Substitutions in a minibinder against a GCN5 N-acetyltransferase

The target is the N-acetyltransferase GCN5 from Salinisphaera hydrothermalis, or possibly one domain of it. The site is an exposed beta strand and the helix beside it.

Target sequence: MPGDQTVSITRVPAAERALIHDLYPTYIEAMSAFVSVPTTADGALRFDPAWQEPHHHPYAIRCGQHLAGFALLRPAAADTGIHDMGQFFVRPEYRRAGVGERAARLCLAAHPGHWQIRVLLNNQPALSFWEHVIAAATGGTYTATQEFDEDLRMQFFRFAC

Starting binder sequence: MSKTVTINARIIAGGSSFDVEVEVPRGKAERVIEKIRALVADDDLTPNELARFLFQAIADDAKRVTITRTPTPDTGPARIVALEVRED

The predicted pose of the binder on its target:
Amino acid sequence: MPGDQTVSITRVPAAERALIHDLYPTYIEAMSAFVSVPTTADGALRFDPAWQEPHHHPYAIRCGQHLAGFALLRPAAADTGIHDMGQFFVRPEYRRAGVGERAARLCLAAHPGHWQIRVLLNNQPALSFWEHVIAAATGGTYTATQEFDEDLRMQFFRFAC
Amino acid sequence: MSKTVTINARIIAGGSSFDVEVEVPRGKAERVIEKIRALVADDDLTPNELARFLFQAIADDAKRVTITRTPTPDTGPARIVALEVRED
Repeated sequence: MPGDQTVSITRVPAAERALIHDLYPTYIEAMSAFVSVPTTADGALRFDPAWQEPHHHPYAIRCGQHLAGFALLRPAAADTGIHDMGQFFVRPEYRRAGVGERAARLCLAAHPGHWQIRVLLNNQPALSFWEHVIAAATGGTYTATQEFDEDLRMQFFRFAC
Repeated sequence: MSKTVTINARIIAGGSSFDVEVEVPRGKAERVIEKIRALVADDDLTPNELARFLFQAIADDAKRVTITRTPTPDTGPARIVALEVRED
């Protein structure tokens, strides 16, 4: 019986936010390689602005019928109209066969306009991933900025699509 | 507040145009320019390596580095086609 490999994004309503909260420990475990964050029972509440603030878009990422991750899109700054990818996470089991790239492109397609994506400089896999996705989505036109005055050093990708 | 200058360089390399903008303390500007020129002169770098190595080479000297990439039909070897320094 052939498996459904279709990647989709579906908005998660506030009543179903537990779907995303339950992935928080796995997300923090993955992020702990790059940034020190405390693991707490209340840590998933950090995601609650996605259901409380205007212009936030919480998506479940699915491969077929299976939950593969999440994308918690947010504004880059208040009142700018610039989209930010926010927290983007694909479960380790689904990090092959282009699931992440397809999900990211669906997010970009759902929200045309100006974008910012922030990536920690020590997260080389994410830098390579986002550079690839952005180049494909824009035909190779984008801006990358590194700012060195901050405790957390990030690359900021900026583009339109 | 610290005195900075802005270096703007346009680099053509292998089908890509790179507009490089560096905000840098005034005393570091010549060092940054030398690093940019040395990287562009390295014939063995691909366009993607050039962009990556620019960030790495000047990270300790600069406050901010912005690289804007666009495609160009000019596929020739890497070269600086414009470079200027502006007081901030």

All structures and outcomes described here are model predictions, and none comes from an experiment. Residues numbered up to 88 belong to the binder, and higher numbers to the target.

Initially, the binder's third strand pairs with the target from Tyr142 to Phe148. Binder Arg64 and Arg69 form salt bridges with Glu147 and Glu131, while Phe55 and Ala59 on the second helix lie against the target strand. Each variant is built on and compared with the reference, the best design so far.

With F55L+K63Q, computed binding goes down sharply. In the reference, Phe55 rests on Ala144 and Gln146, and Lys63 makes a backbone hydrogen bond with Phe148. The variant cannot be placed reliably on the target, and the two substitutions cannot be judged separately.

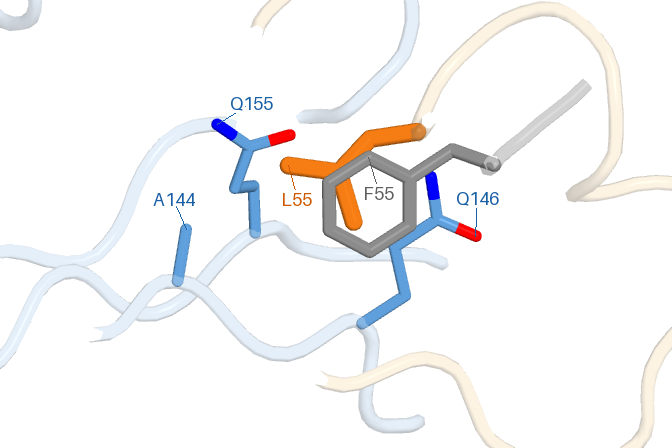
F55L near target Ala144, Gln146 and Gln155, with the old side chain in gray, the new one in orange and target residues in blue. Throughout, dashed lines are the polar contacts of just the one model drawn; the discussion ignores those that don't recur across predictions.

R64F+T70I also sends computed binding far down. Both positions are on the pairing strand, where Arg64 meets Thr145 and Glu147, and Thr70 meets Thr141. Phenylalanine cannot keep the salt bridge, which may contribute, but no dependable complex is predicted.

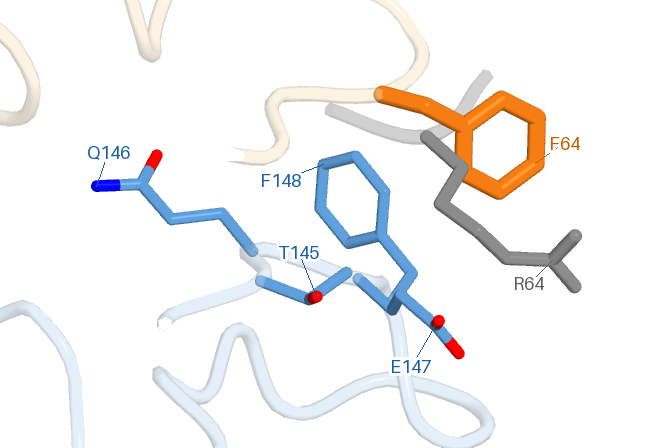
R64F beside target Thr145, Glu147 and Phe148.

For K63E+I67L, computed binding again goes down steeply. The original residues bond through their backbones to Phe148 and Ala144, which the replacements could in principle still do. The variant's position is uncertain, and the contacts offer no explanation.

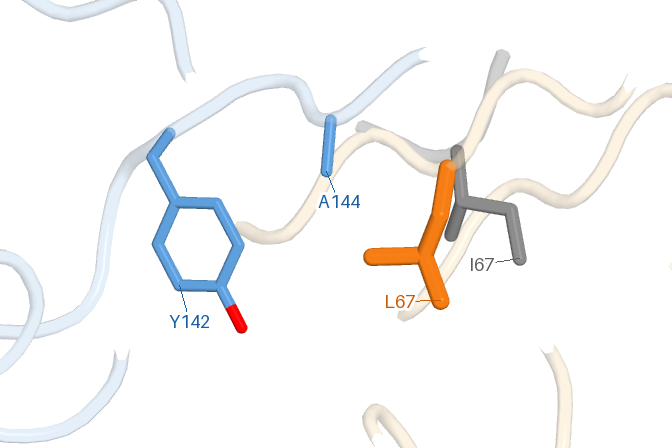
I67L with target Tyr142 and Ala144.

I67R leaves computed binding about level. Arginine keeps the backbone bond to Ala144 and adds a salt bridge with Glu131 and a hydrogen bond to Tyr142. The cost of confining a flexible, charged side chain may offset these gains. The reference is unchanged.

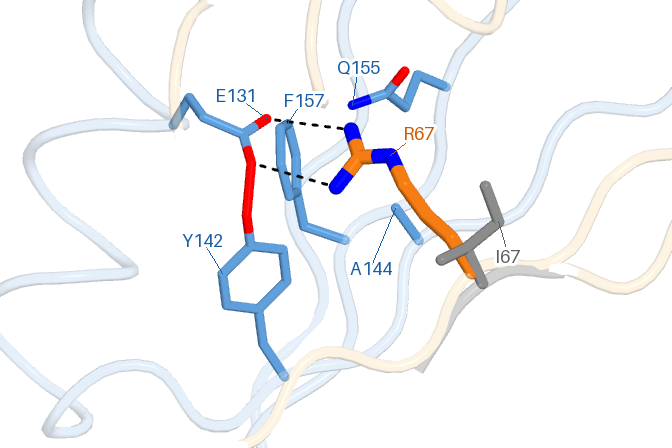
I67R among target Glu131, Tyr142 and Ala144.

With T68H, computed binding goes up, and this variant becomes the reference. Histidine, on the pairing strand, hydrogen-bonds to Thr143 just as threonine does. Its ring may cover the target strand better, although the contacts show no clear difference.

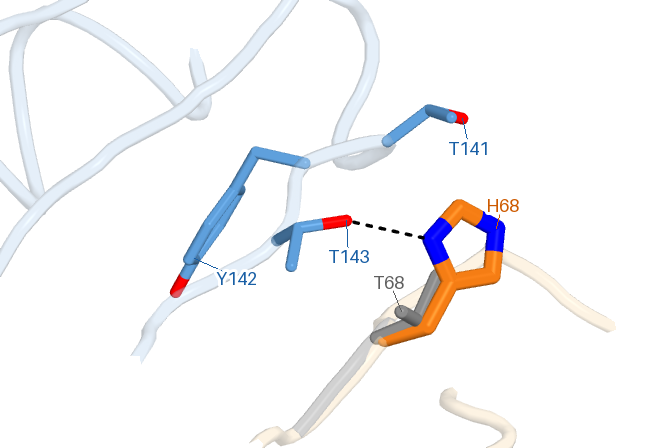
T68H next to target Thr141, Tyr142 and Thr143.

K63E alone takes computed binding down by a wide margin. The backbone bond to Phe148 disappears, and glutamate only grazes Arg153. Binder Ala59 and Ala62 also leave Phe148, while Gln56 reaches Gln124. A negative charge plausibly suits this acidic stretch of the target poorly. This substitution could by itself account for the earlier K63E+I67L result.

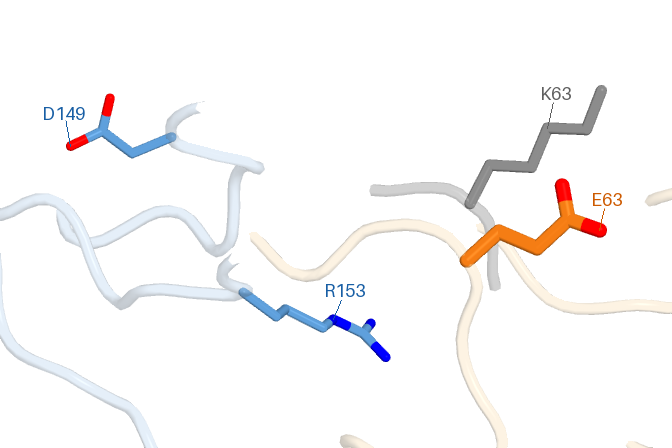
K63E with target Asp149 and Arg153.

Under K63Q+H68Y, computed binding goes down heavily. No trustworthy arrangement emerges, so the fate of the bonds from Lys63 to Phe148 and from His68 to Thr143 is unknown. Both variants containing K63Q fare badly, which casts suspicion on it without clearing the tyrosine.

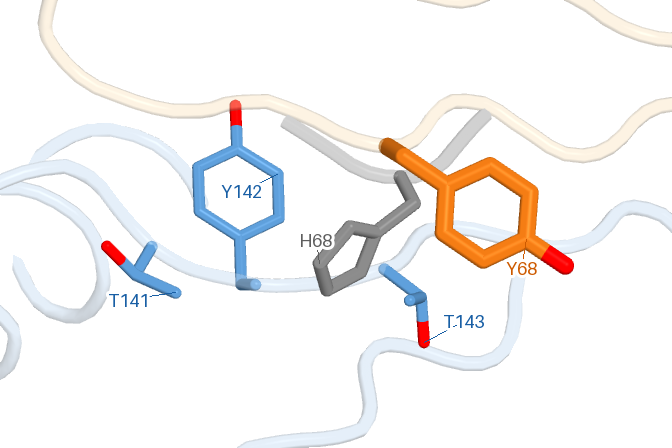
H68Y alongside target Thr141, Tyr142 and Thr143.

F55L+A59V, both in the second helix, makes computed binding go down. Leu55 keeps Gln146 but trades Ala144 for Gln155. Residue 59 leaves Phe148 for Gln146 and a backbone hydrogen bond to Arg153. The helix gains contacts with Gln124, Ser128 and Glu131, but the binder's strand loses its hold on Phe148, suggesting that the branched side chains shift the fit unfavorably.

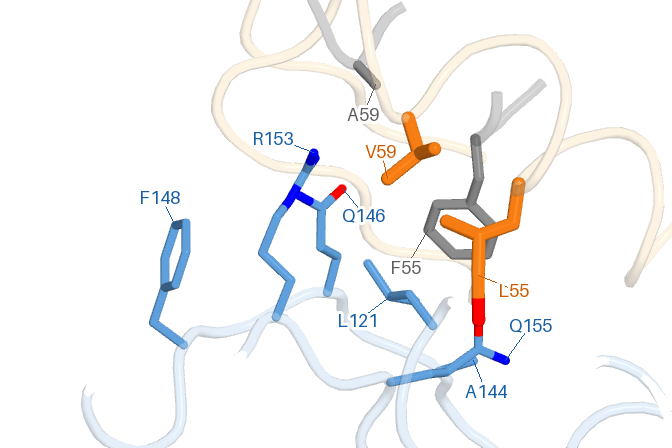
F55L and A59V among target Ala144, Gln146, Phe148, Arg153 and Gln155.

R64V produces a large downward move in computed binding. Valine is well suited to strands, yet it only brushes Thr145 and Gln146, and the salt bridge with Glu147 is gone. Together with R64F+T70I, this suggests that arginine's charge or reach matters in this reference.

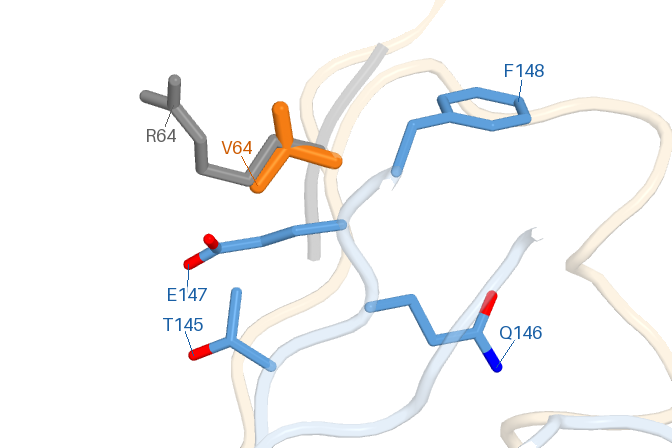
R64V facing target Thr145, Gln146 and Glu147.

Computed binding for K63T goes down markedly. Thr63 loses the backbone bond to Phe148, and binder Ala62 and Val65 also come away from that ring, despite new helix contacts elsewhere. Since a neutral residue fares badly too, repulsion alone cannot explain position 63. Lysine's positive charge or length may help seat this end of the strand.

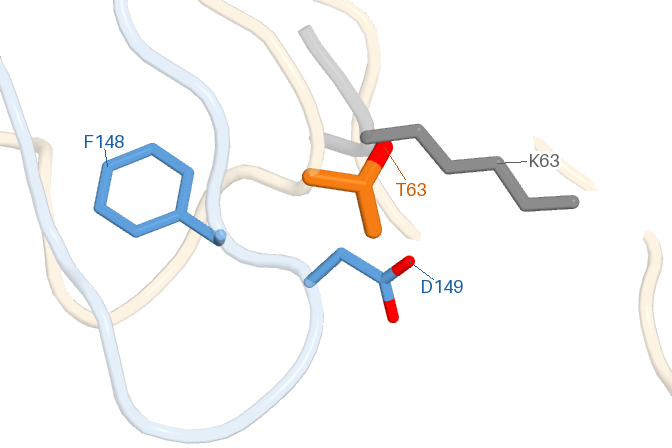
K63T near target Phe148 and Asp149.

P71Y brings computed binding down substantially. Pro71, at the other end of the strand, makes only slight contact with the target loop from Gly139 to Thr141, and the variant has no reliable placement. Proline's backbone constraint may matter, or tyrosine may be too bulky, but the contacts do not settle this.

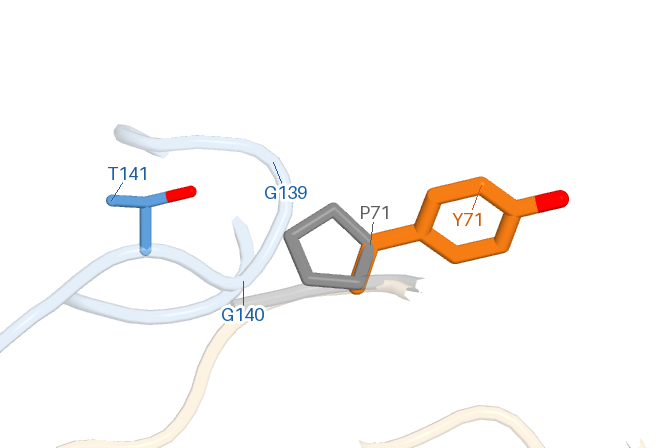
P71Y, laid onto the earlier design's pose, by target Gly139, Gly140 and Thr141.

With N48S+F55M, computed binding goes up. Both lie in the second helix. Ser48 hydrogen-bonds to Glu131, which asparagine scarcely reaches. Met55 retains Ala144 and Gln146 and adds Thr145 and Gln155, perhaps because a flexible chain follows the surface better than a rigid ring. Binder Ala62 and Val65 lose contact with Phe148. Neither substitution is tested alone, and both pass into the new reference.

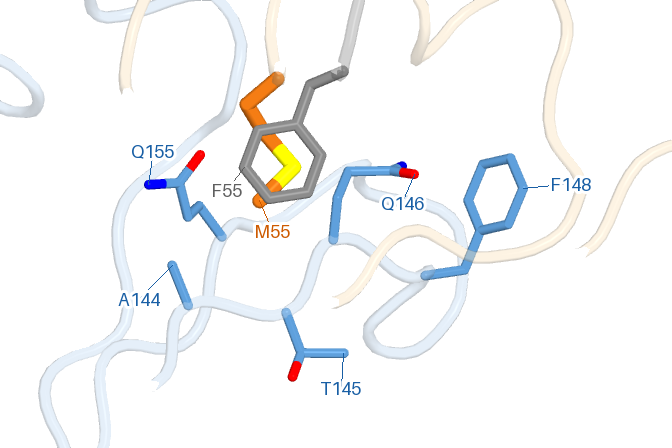
F55M against target Ala144, Thr145, Gln146 and Gln155.

R52V+I67L moves computed binding up, and the pair is carried forward. In the binder's helix, Arg52 lies against Ser128, whereas Val52 sits on Leu127 and Glu131. Leu67 keeps the backbone bond to Ala144 and adds contact with Tyr142. Binder Gln56 now meets Leu127 and bonds to the Leu121 backbone, while the Arg64 salt bridge is lost. Closer nonpolar packing is a plausible reason for the gain, though the credit cannot be divided.

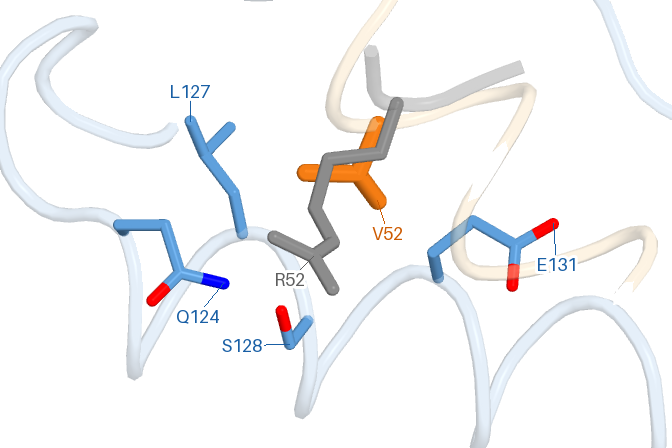
R52V beside target Leu127, Ser128 and Glu131.

For A51W+D60R, computed binding goes down a long way. Where helix residue Ala51 has little contact, tryptophan reaches Leu127, Glu131, Gln155 and Phe157. However, Val52 loses Glu131, and Met55 loses Ala144 and Thr145. Arg60 also gives up the salt bridge that Asp60 makes with Arg153. Crowding, like-charge repulsion or both may outweigh the added contacts.

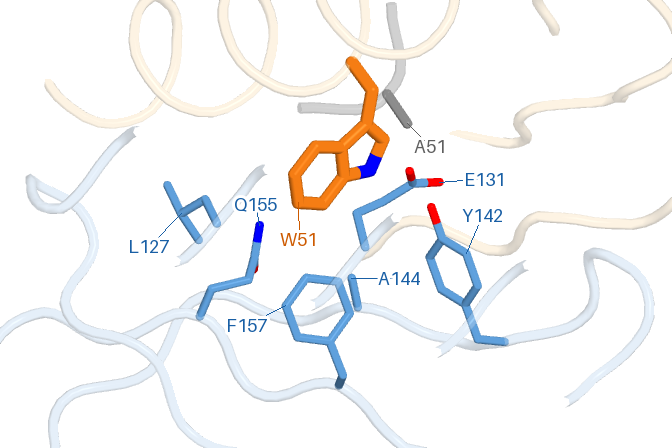
A51W among target Leu127, Glu131, Gln155 and Phe157.

L67D+T70Q drives computed binding strongly down. Asp67 keeps the backbone bond to Ala144 but loses Tyr142, and Gln70, like threonine, remains peripheral. Met55 and Thr66 leave Thr145, although the Arg64 salt bridge returns. Isoleucine, leucine and arginine are all accommodated at position 67, so a short, negative side chain near Glu131 is a likely cause, but it is not isolated.

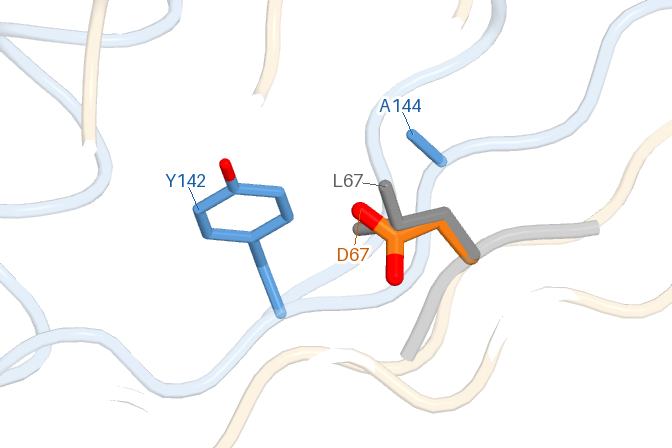
L67D with target Tyr142 and Ala144.

The best design carries N48S+R52V+F55M+I67L+T68H. Its computed binding is far above that of the start, and its interface is predicted with confidence.

Final binder sequence: MSKTVTINARIIAGGSSFDVEVEVPRGKAERVIEKIRALVADDDLTPSELAVFLMQAIADDAKRVTLHRTPTPDTGPARIVALEVRED

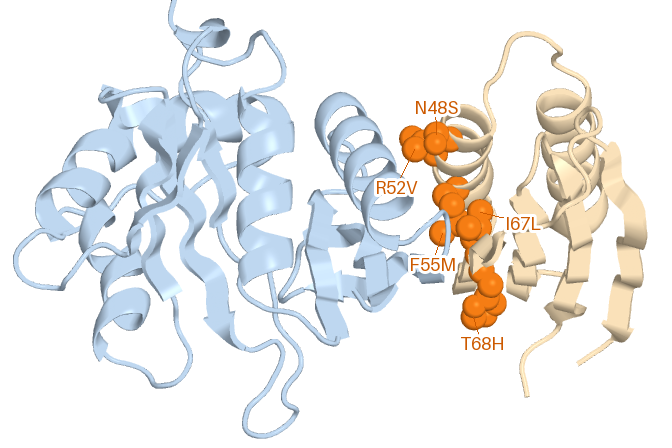
The final complex, with the target in pale blue, the binder in pale orange and side chains that differ from the start as orange spheres.

The predictions favor a binder strand whose positions 65, 67 and 69 pair by backbone bonds with target Gln146, Ala144 and Tyr142. Along it, they favor leucine at 67 against Tyr142, histidine at 68 on Thr143, and arginine at 69 bridging to Glu131. The favored helix offers a small hydrogen-bond donor at 48 for Glu131, a compact nonpolar residue at 52 for Leu127, and a flexible one at 55 across the target strand. It also keeps Gln56 toward Leu121 and an acid at 60 for Arg153. Several of these preferences rest on paired substitutions or on contacts alone.

The predictions argue against replacing Lys63, Arg64 or Pro71, even though none is a main contact in the final complex. Less certainly, they disfavor extra bulk at 51 or 59, a positive charge at 60 and a negative charge at 67.